A binder for this site on a bacterial pyridoxamine 5'-phosphate oxidase family protein had to cover a surface rich in aromatic rings and histidines while accommodating the polar and charged groups among them. Such rings offer both faces to pack against and, in many cases, edges that form hydrogen bonds. All structures and effects on binding described here came from computation, not experiment.

Target sequence: MEVTTFSDMQAEFLVRVNQAVYCNMATVDRHNRPRSRVMHPVWEGSTGWVISWPETPKFRHLAHNPQVSLAYLADPYKPVYVDATAEWLTDRAEQMRVWDYYKTVPPPMGFDPEPHYGSIDHHHFGLLRLIPWRIELYTLNGESVIWRQTSG

Starting minibinder, 73 residues: MRFSDFSPSEQDILRALAHQNLDVLLQEDPEEILRANASDPSFSEEVRRVYRRLYREYRKNGLEELVRRFFFQ

A model of the two together, with the target as the first chain:
């Protein structure tokens, strides 16, 4: 079943991603090969946020190709697939807002970044924004739900 | 050494570290990352102490055991 509004899938999306907590995020390297790693996004509406170190292979991959694929696989009968564009944000105001937002999100999804970083100015601090263009709530032997961002 | 041997504030550091940066340890040089962060003056002394202990545990028991004991155990 396809839905046209994210709010029609949002409750089930949040149930599944909050249960799984961790996802696999696939990126494409400079030779067009897929690469993947565990990530821990925090979701604000349909926007995904990741606080992560910028000095990693994924930083270089995303500078080359911003397309990512996320898979939440904790329940193999009810996985979540997210296709998104990803951007490392340098806008300080948005970084500060998301830093504070992370603290308001209940564990295990959110956390306080301050005990590790000390401050948002730490050189290992980076912020990744995930903007989905397709989300699939797959259900084995049941009805799957798909939302697509309509191109404007 | 076990996760419960860390103080409550050190446990908060470990949770934040595990939340954000497991891919760094799995895809990069974990020995160099742990060593460099253990002496990085941009971290607090408490954070550097956590990294020093993780470095010693890594050297003693390897990466798989480090992750099992301290990150998601």
């Amino acid at each position: 079943m396809e839905v046209t509004t994210f709010s029609d899938m949002q409750a089930e999306f949040l149930v599944r991603v909050n249960q799984a907590v961790y996802c696999n995020m696939a990126t494409v390297d400079r030779h067009n090969r897929p690469r993947s790693r565990v990530m821990h996004p925090v979701w604000e509406g349909s926007t995904g946020w990741v606080i992560s170190w910028p000095e990693t292979p994924k930083f270089r991959h995303l500078a080359h190709n911003p397309q990512v694929s996320l898979a939440y696989l904790a329940d193999p009968y009810k996985p979540v697939y997210v296709d998104a564009t990803a951007e490392w944000l340098t806008d300080r105001a948005e970084q500060m807002r998301v830093w504070d937002y992370y603290k308001t999100v209940p564990p295990p999804m959110g956390f306080d970044p301050e005990p590790h970083y000390g401050s948002i100015d730490h050189h290992h601090f980076g912020l990744l924004r995930l903007i989905p263009w397709r989300i699939e709530l797959y259900t084995l032997n049941g009805e799957s739900v798909i939302w697509r961002q309509t191109s404007g | 050494m076990r996760f419960s041997d860390f103080s409550p504030s050190e446990q908060d550091i470990l949770r934040a570290l595990a939340h954000q940066n497991l891919d760094v340890l799995l895809q990069e040089d974990p020995e160099e990352i742990l060593r460099a962060n253990a002496s990085d003056p941009s971290f607090s002394e408490e954070v550097r102490r956590v990294y020093r202990r993780l470095y010693r545990e890594y050297r003693k028991n390897g990466l798989e055991e480090l992750v099992r004991r301290f990150f998601f155990q």

The binder's first helix ran past target P115, H116, F111 and W53 toward R37 and K58, while a later loop met target H122, H123 and H124. Each candidate carried changes to the binder and was compared with its parent, the best design up to that point.

Predicted binding by the Q20→K + S42→L candidate fell far behind that of the parent. Binder Q20, in helix 1, had rested against target F111 and Y117 and hydrogen-bonded to the latter, while loop residue S42 had hydrogen-bonded to target H122 and H123. The candidate could not be placed reliably on the target. A charge among aromatic rings or the loss of the serine hydroxyl might have been responsible, but the effects could not be separated.

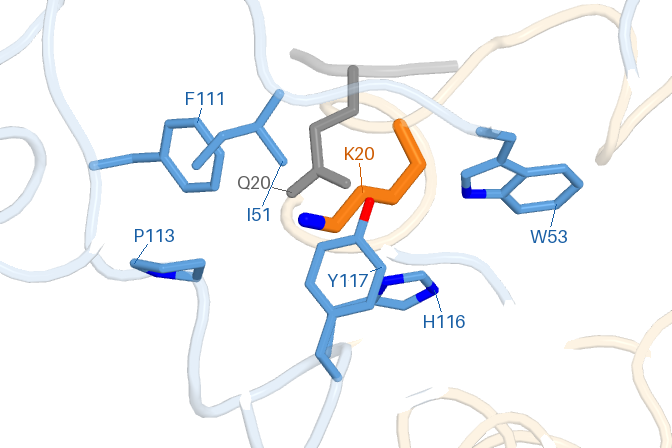
Q20→K laid onto the earlier design's pose near target W53, F111, H116 and Y117, with the old side chain gray, the new one orange and target residues blue. Dashes in these pictures mark polar contacts in a single prediction; only those that persist from model to model count as bonds in the text.

With L17→R in helix 1, computed affinity dropped steeply. The leucine had lain against target H116, and the arginine candidate gave no dependable binding mode. A long, positively charged side chain was probably hard to accommodate beside that ring.

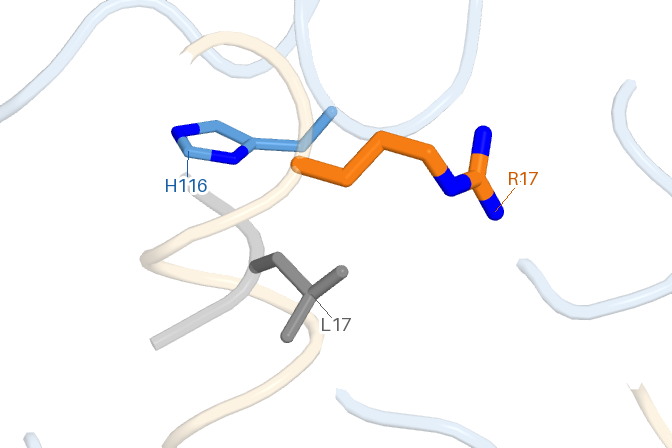
L17→R beside target H116.

According to the prediction, the F43→Y candidate bound better than the parent. This loop residue retained its packing against target H116, H122 and H124 and added a hydrogen bond to H124. The hydroxyl appeared to supply a polar partner without sacrificing the aromatic contact. The backbone of binder H19 also gained a hydrogen bond to target H40, and F43→Y was carried forward.

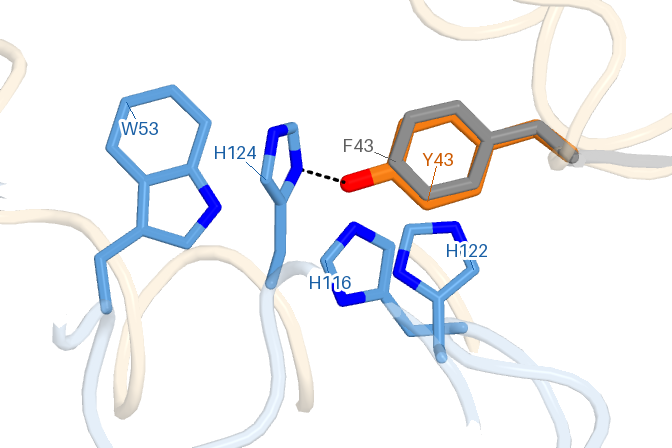
F43→Y with target W53, H116, H122 and H124.

Modelled binding by the L17→H candidate resembled that of the parent. Histidine only grazed target H116, where leucine had packed, and binder D12 shifted from target P115 to D112. A smaller, largely neutral polar residue thus seemed tolerable where arginine had not been, although it offered no advantage.

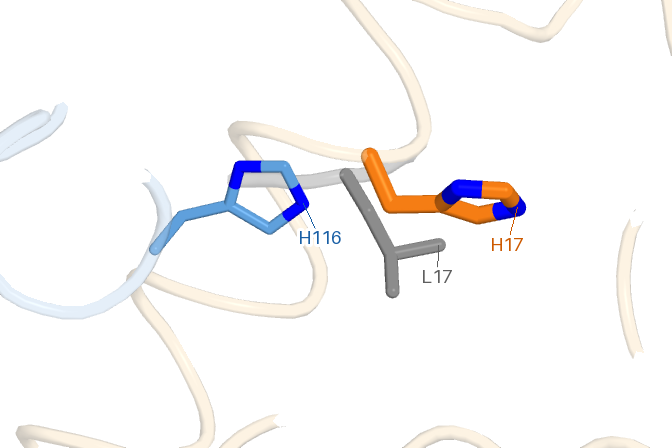
L17→H beside target H116.

When H19→F was introduced in helix 1, predicted affinity held steady. Binder H19 had contacted target H40 and F111, with hydrogen bonds from its own backbone to H40 and to the backbone of P108. Phenylalanine lost those bonds but kept the packing and extended it to target Y22, plausibly an even exchange.

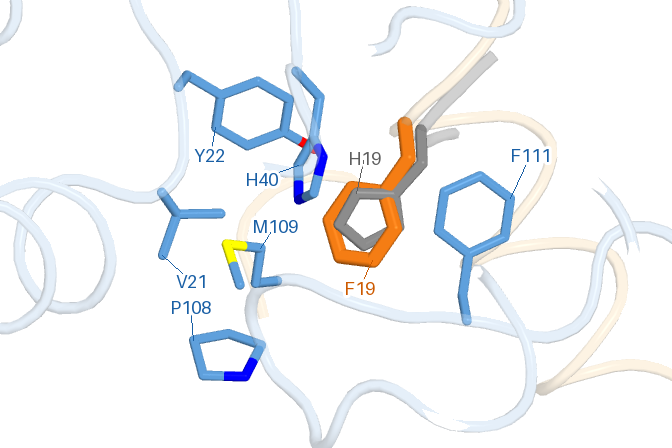
H19→F with target Y22, H40, P108, M109 and F111.

The D23→N candidate was predicted to bind less well than the parent. In helix 1, the aspartate had formed a salt bridge with target K58 and lain against R37 and M39. Asparagine, similar in size but neutral, maintained no stable target contact, and binder Q27 lost its hydrogen bond to the backbone of target S36. This basic patch appeared to call for a negative charge.

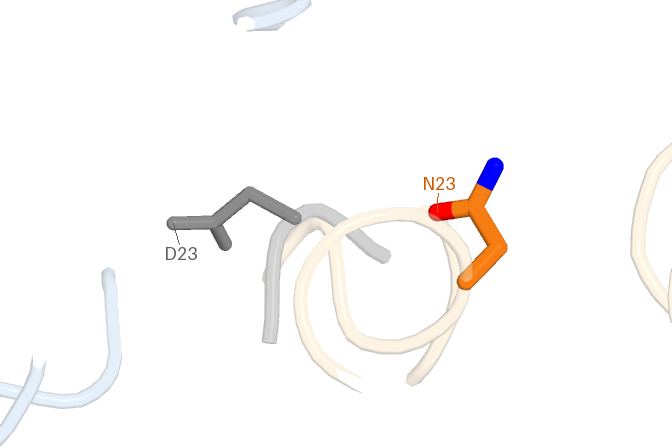
D23→N, with the old binder laid onto the new pose and no target residue close enough to be drawn.

Computed binding by the I13→Y candidate trailed that of the parent by a wide margin. The isoleucine, in helix 1, had sat against target P115, and with tyrosine no credible complex emerged. The larger, rigid ring may have lacked room against the proline.

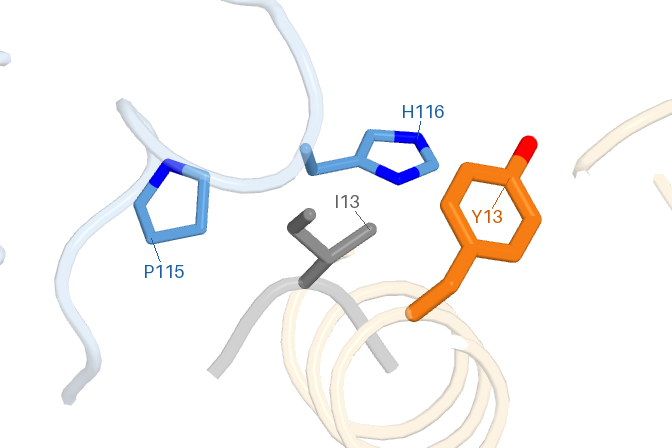
I13→Y beside target P115 and H116.

The change Q20→M left modelled affinity about where it had been. In this parent, glutamine had contacted target I51, F111 and Y117 and hydrogen-bonded to H116 and Y117. Methionine gave up those bonds, packed against all of these residues and made a backbone hydrogen bond to target S52. A flexible, uncharged side chain apparently sufficed here, whether polar or not.

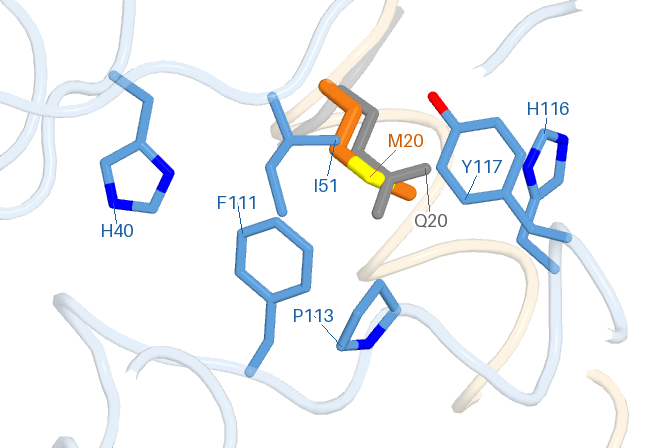
Q20→M with target I51, F111, H116 and Y117.

By the prediction, the L17→I candidate bound far better than the parent. Isoleucine rested on target H116 just as leucine had, so the contacts did not explain the size of the gain. Binder D12 moved to target D112, but it had also done so with L17→H, without benefit. The branching of isoleucine may simply have fitted this spot better than leucine, histidine or arginine. L17→I joined F43→Y in the parent.

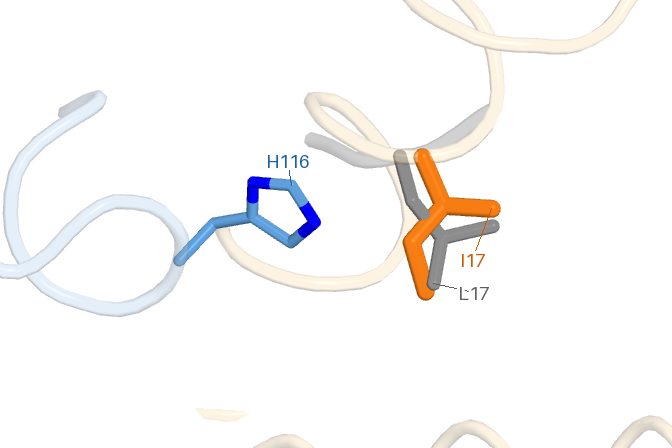
L17→I beside target H116.

Predicted binding by the A18→G + V24→L candidate surpassed that of the parent. Both positions lay in helix 1. At position 18, alanine and glycine alike made only marginal contact with target H40. At position 24, valine had scarcely reached target T56, whereas the longer leucine packed against both T56 and W53. That added nonpolar contact was a plausible source of the gain, but neither change was tested alone. Both were carried forward.

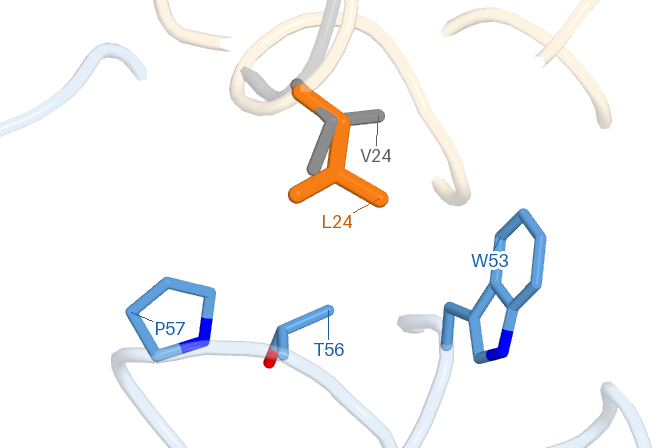
V24→L with target W53, T56 and P57.

With F71→Y in helix 4, computed affinity fell. Either residue hydrogen-bonded to target Y22 through its backbone, so the added hydroxyl found no target partner. Contacts were lost at a distance, between binder D12, D23 and L26 and target F111, M39 and V38, respectively, while the backbone of binder Q20 gained hydrogen bonds. This suggested an unfavorable reseating of helix 1, although the local contacts did not show why.

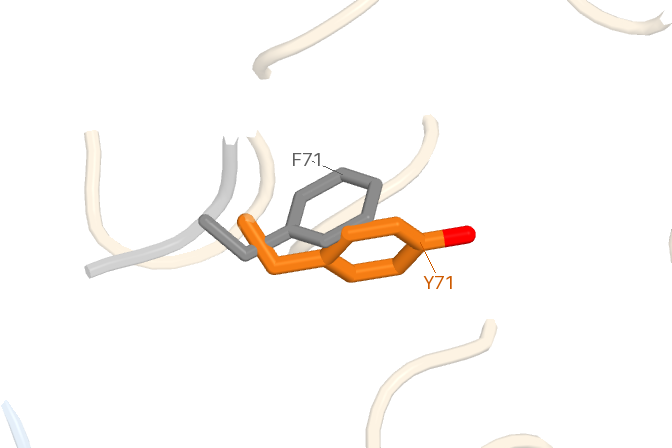
F71→Y, with no target residue close enough to be drawn.

According to the model, the F72→L candidate bound about as well as the parent. In the terminal loop, leucine took over the contact of phenylalanine with target Y22, which binder L22 now also reached. Nonpolar bulk seemed to be enough here, with no need for a ring.

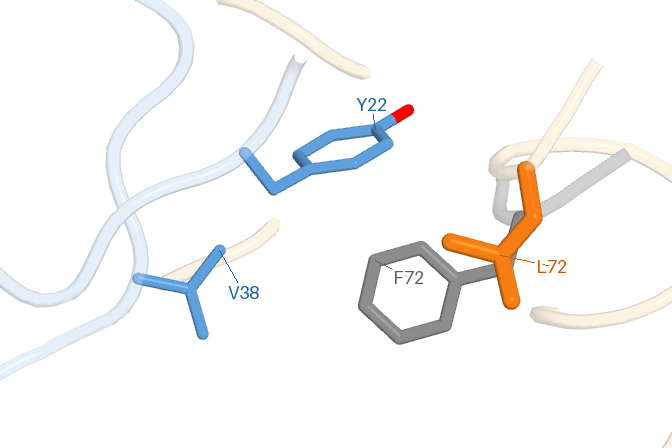
F72→L with target Y22 and V38.

Modelled binding by the G18→K candidate lagged far behind that of the parent. Glycine had hardly met target H40, whereas lysine extended to target Y22, packing against it and forming a hydrogen bond. However, the backbone of binder F71 lost its own bond to Y22, and binder D12 and D23 parted from target F111 and M39. The long, charged side chain may have disrupted an arrangement that alanine and glycine left room for.

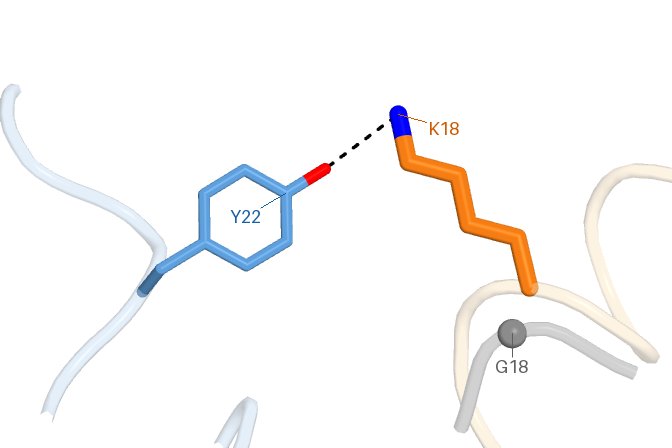
G18→K beside target Y22.

Under I13→W + Y43→T, predicted affinity declined sharply. Binder I13 had contacted target P115 and H116, and Y43 had spanned target H116, H122 and H124, hydrogen-bonding to the last. No trustworthy pose was obtained. The outcome echoed that of the earlier large ring at position 13, but the loss of the ring at position 43 could equally have contributed.

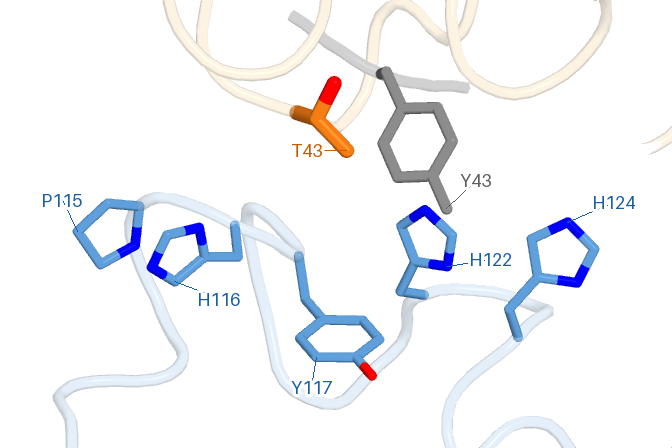
Y43→T with target P115, H116, Y117, H122 and H124.

The R15→V + F71→Y candidate was computed to bind far worse than the parent. Arginine, in helix 1, had lain along target P107 and F111, whereas the short valine only brushed F111. Binder Y71 held no lasting target contact, and D12 left target F111 and D112 for P115. Because F71→Y alone had cost less, shortening residue 15 probably added to the damage by removing packing from the arginine's long chain.

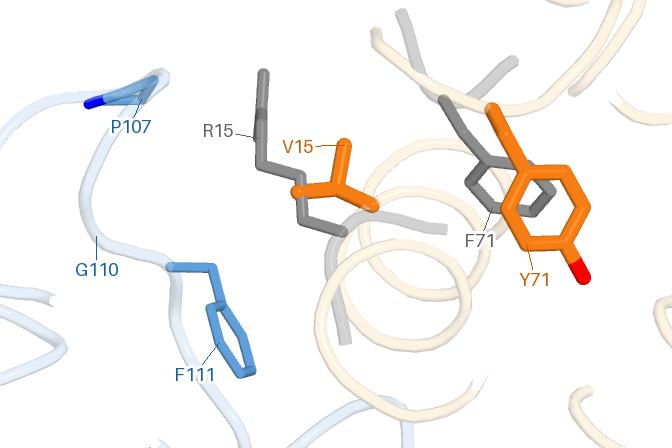
R15→V + F71→Y, with target P107, G110 and F111.

Predicted binding by the L22→T candidate fell short of the parent's. Leucine, in helix 1, had made only glancing contact with target V38 and H40, and threonine packed against V38. Yet binder H19 lost its hydrogen bond to the backbone of target M109, and binder D12 and D23 lost their packing on target F111 and M39. Threonine, which is less favorable in helices, may have disturbed its neighbors more than its own contact could repay.

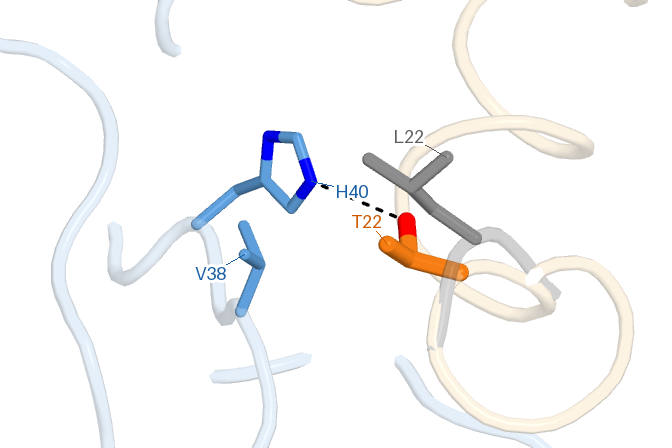
L22→T with target V38 and H40.

With D23→E + Y43→T, modelled affinity fell markedly. Glutamate preserved the salt bridge with target K58 and the contacts with R37 and M39. Threonine, by contrast, scarcely reached target H122 and lost H116 and H124, while binder S42 detached from H122 and binder I17 from H116. The contacts pointed toward the missing tyrosine ring, although neither change was examined alone.

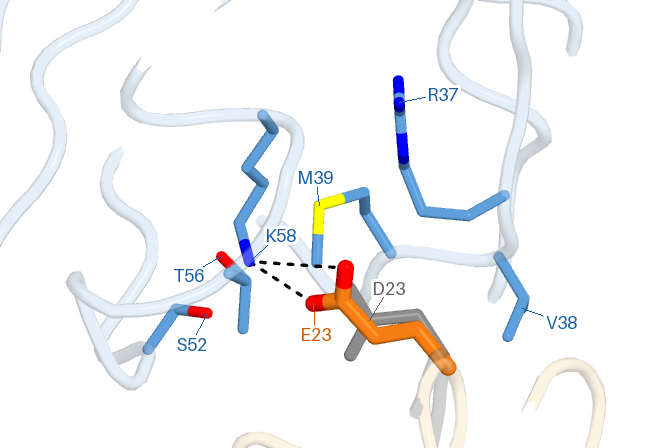
D23→E with target R37, M39, T56 and K58.

The best design overall combined L17→I, A18→G, V24→L and F43→Y. It was predicted to bind far better than the starting design, with a confidently modelled interface.

Final sequence: MRFSDFSPSEQDILRAIGHQNLDLLLQEDPEEILRANASDPSYSEEVRRVYRRLYREYRKNGLEELVRRFFFQ

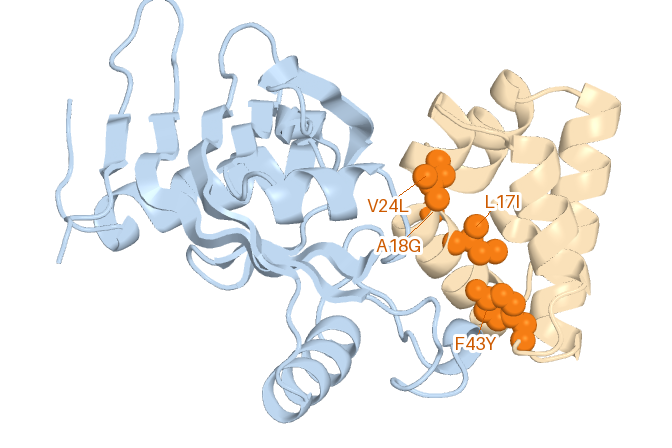
The final complex, with the target pale blue, the binder pale orange and side chains that differ from the start shown as orange spheres.

Taken together, the predictions favored a binder whose first helix carried most of the interface, supported by a loop on the histidine cluster. Around target P115 and H116, they favored branched aliphatic side chains, specifically isoleucine at binder positions 13 and 17. At binder position 43 they preferred tyrosine, which both covered target H116, H122 and H124 and hydrogen-bonded to H124. They also favored an acidic residue at position 23 facing target K58, and probably a long side chain at position 15 along target P107 and F111. Leucine at position 24, against target W53 and T56, was favored in combination with glycine at position 18.

There was more latitude at binder positions 19 (histidine or phenylalanine), 20 (glutamine or methionine) and 72 (phenylalanine or leucine). The predictions weighed against a large ring at position 13, long basic side chains at 17 or 18, threonine at 22, loss of the charge at 23 and tyrosine at 71. Threonine at 43 was also suspect, though seen only alongside other changes. A new local contact was not enough to earn a better prediction when established contacts elsewhere came apart.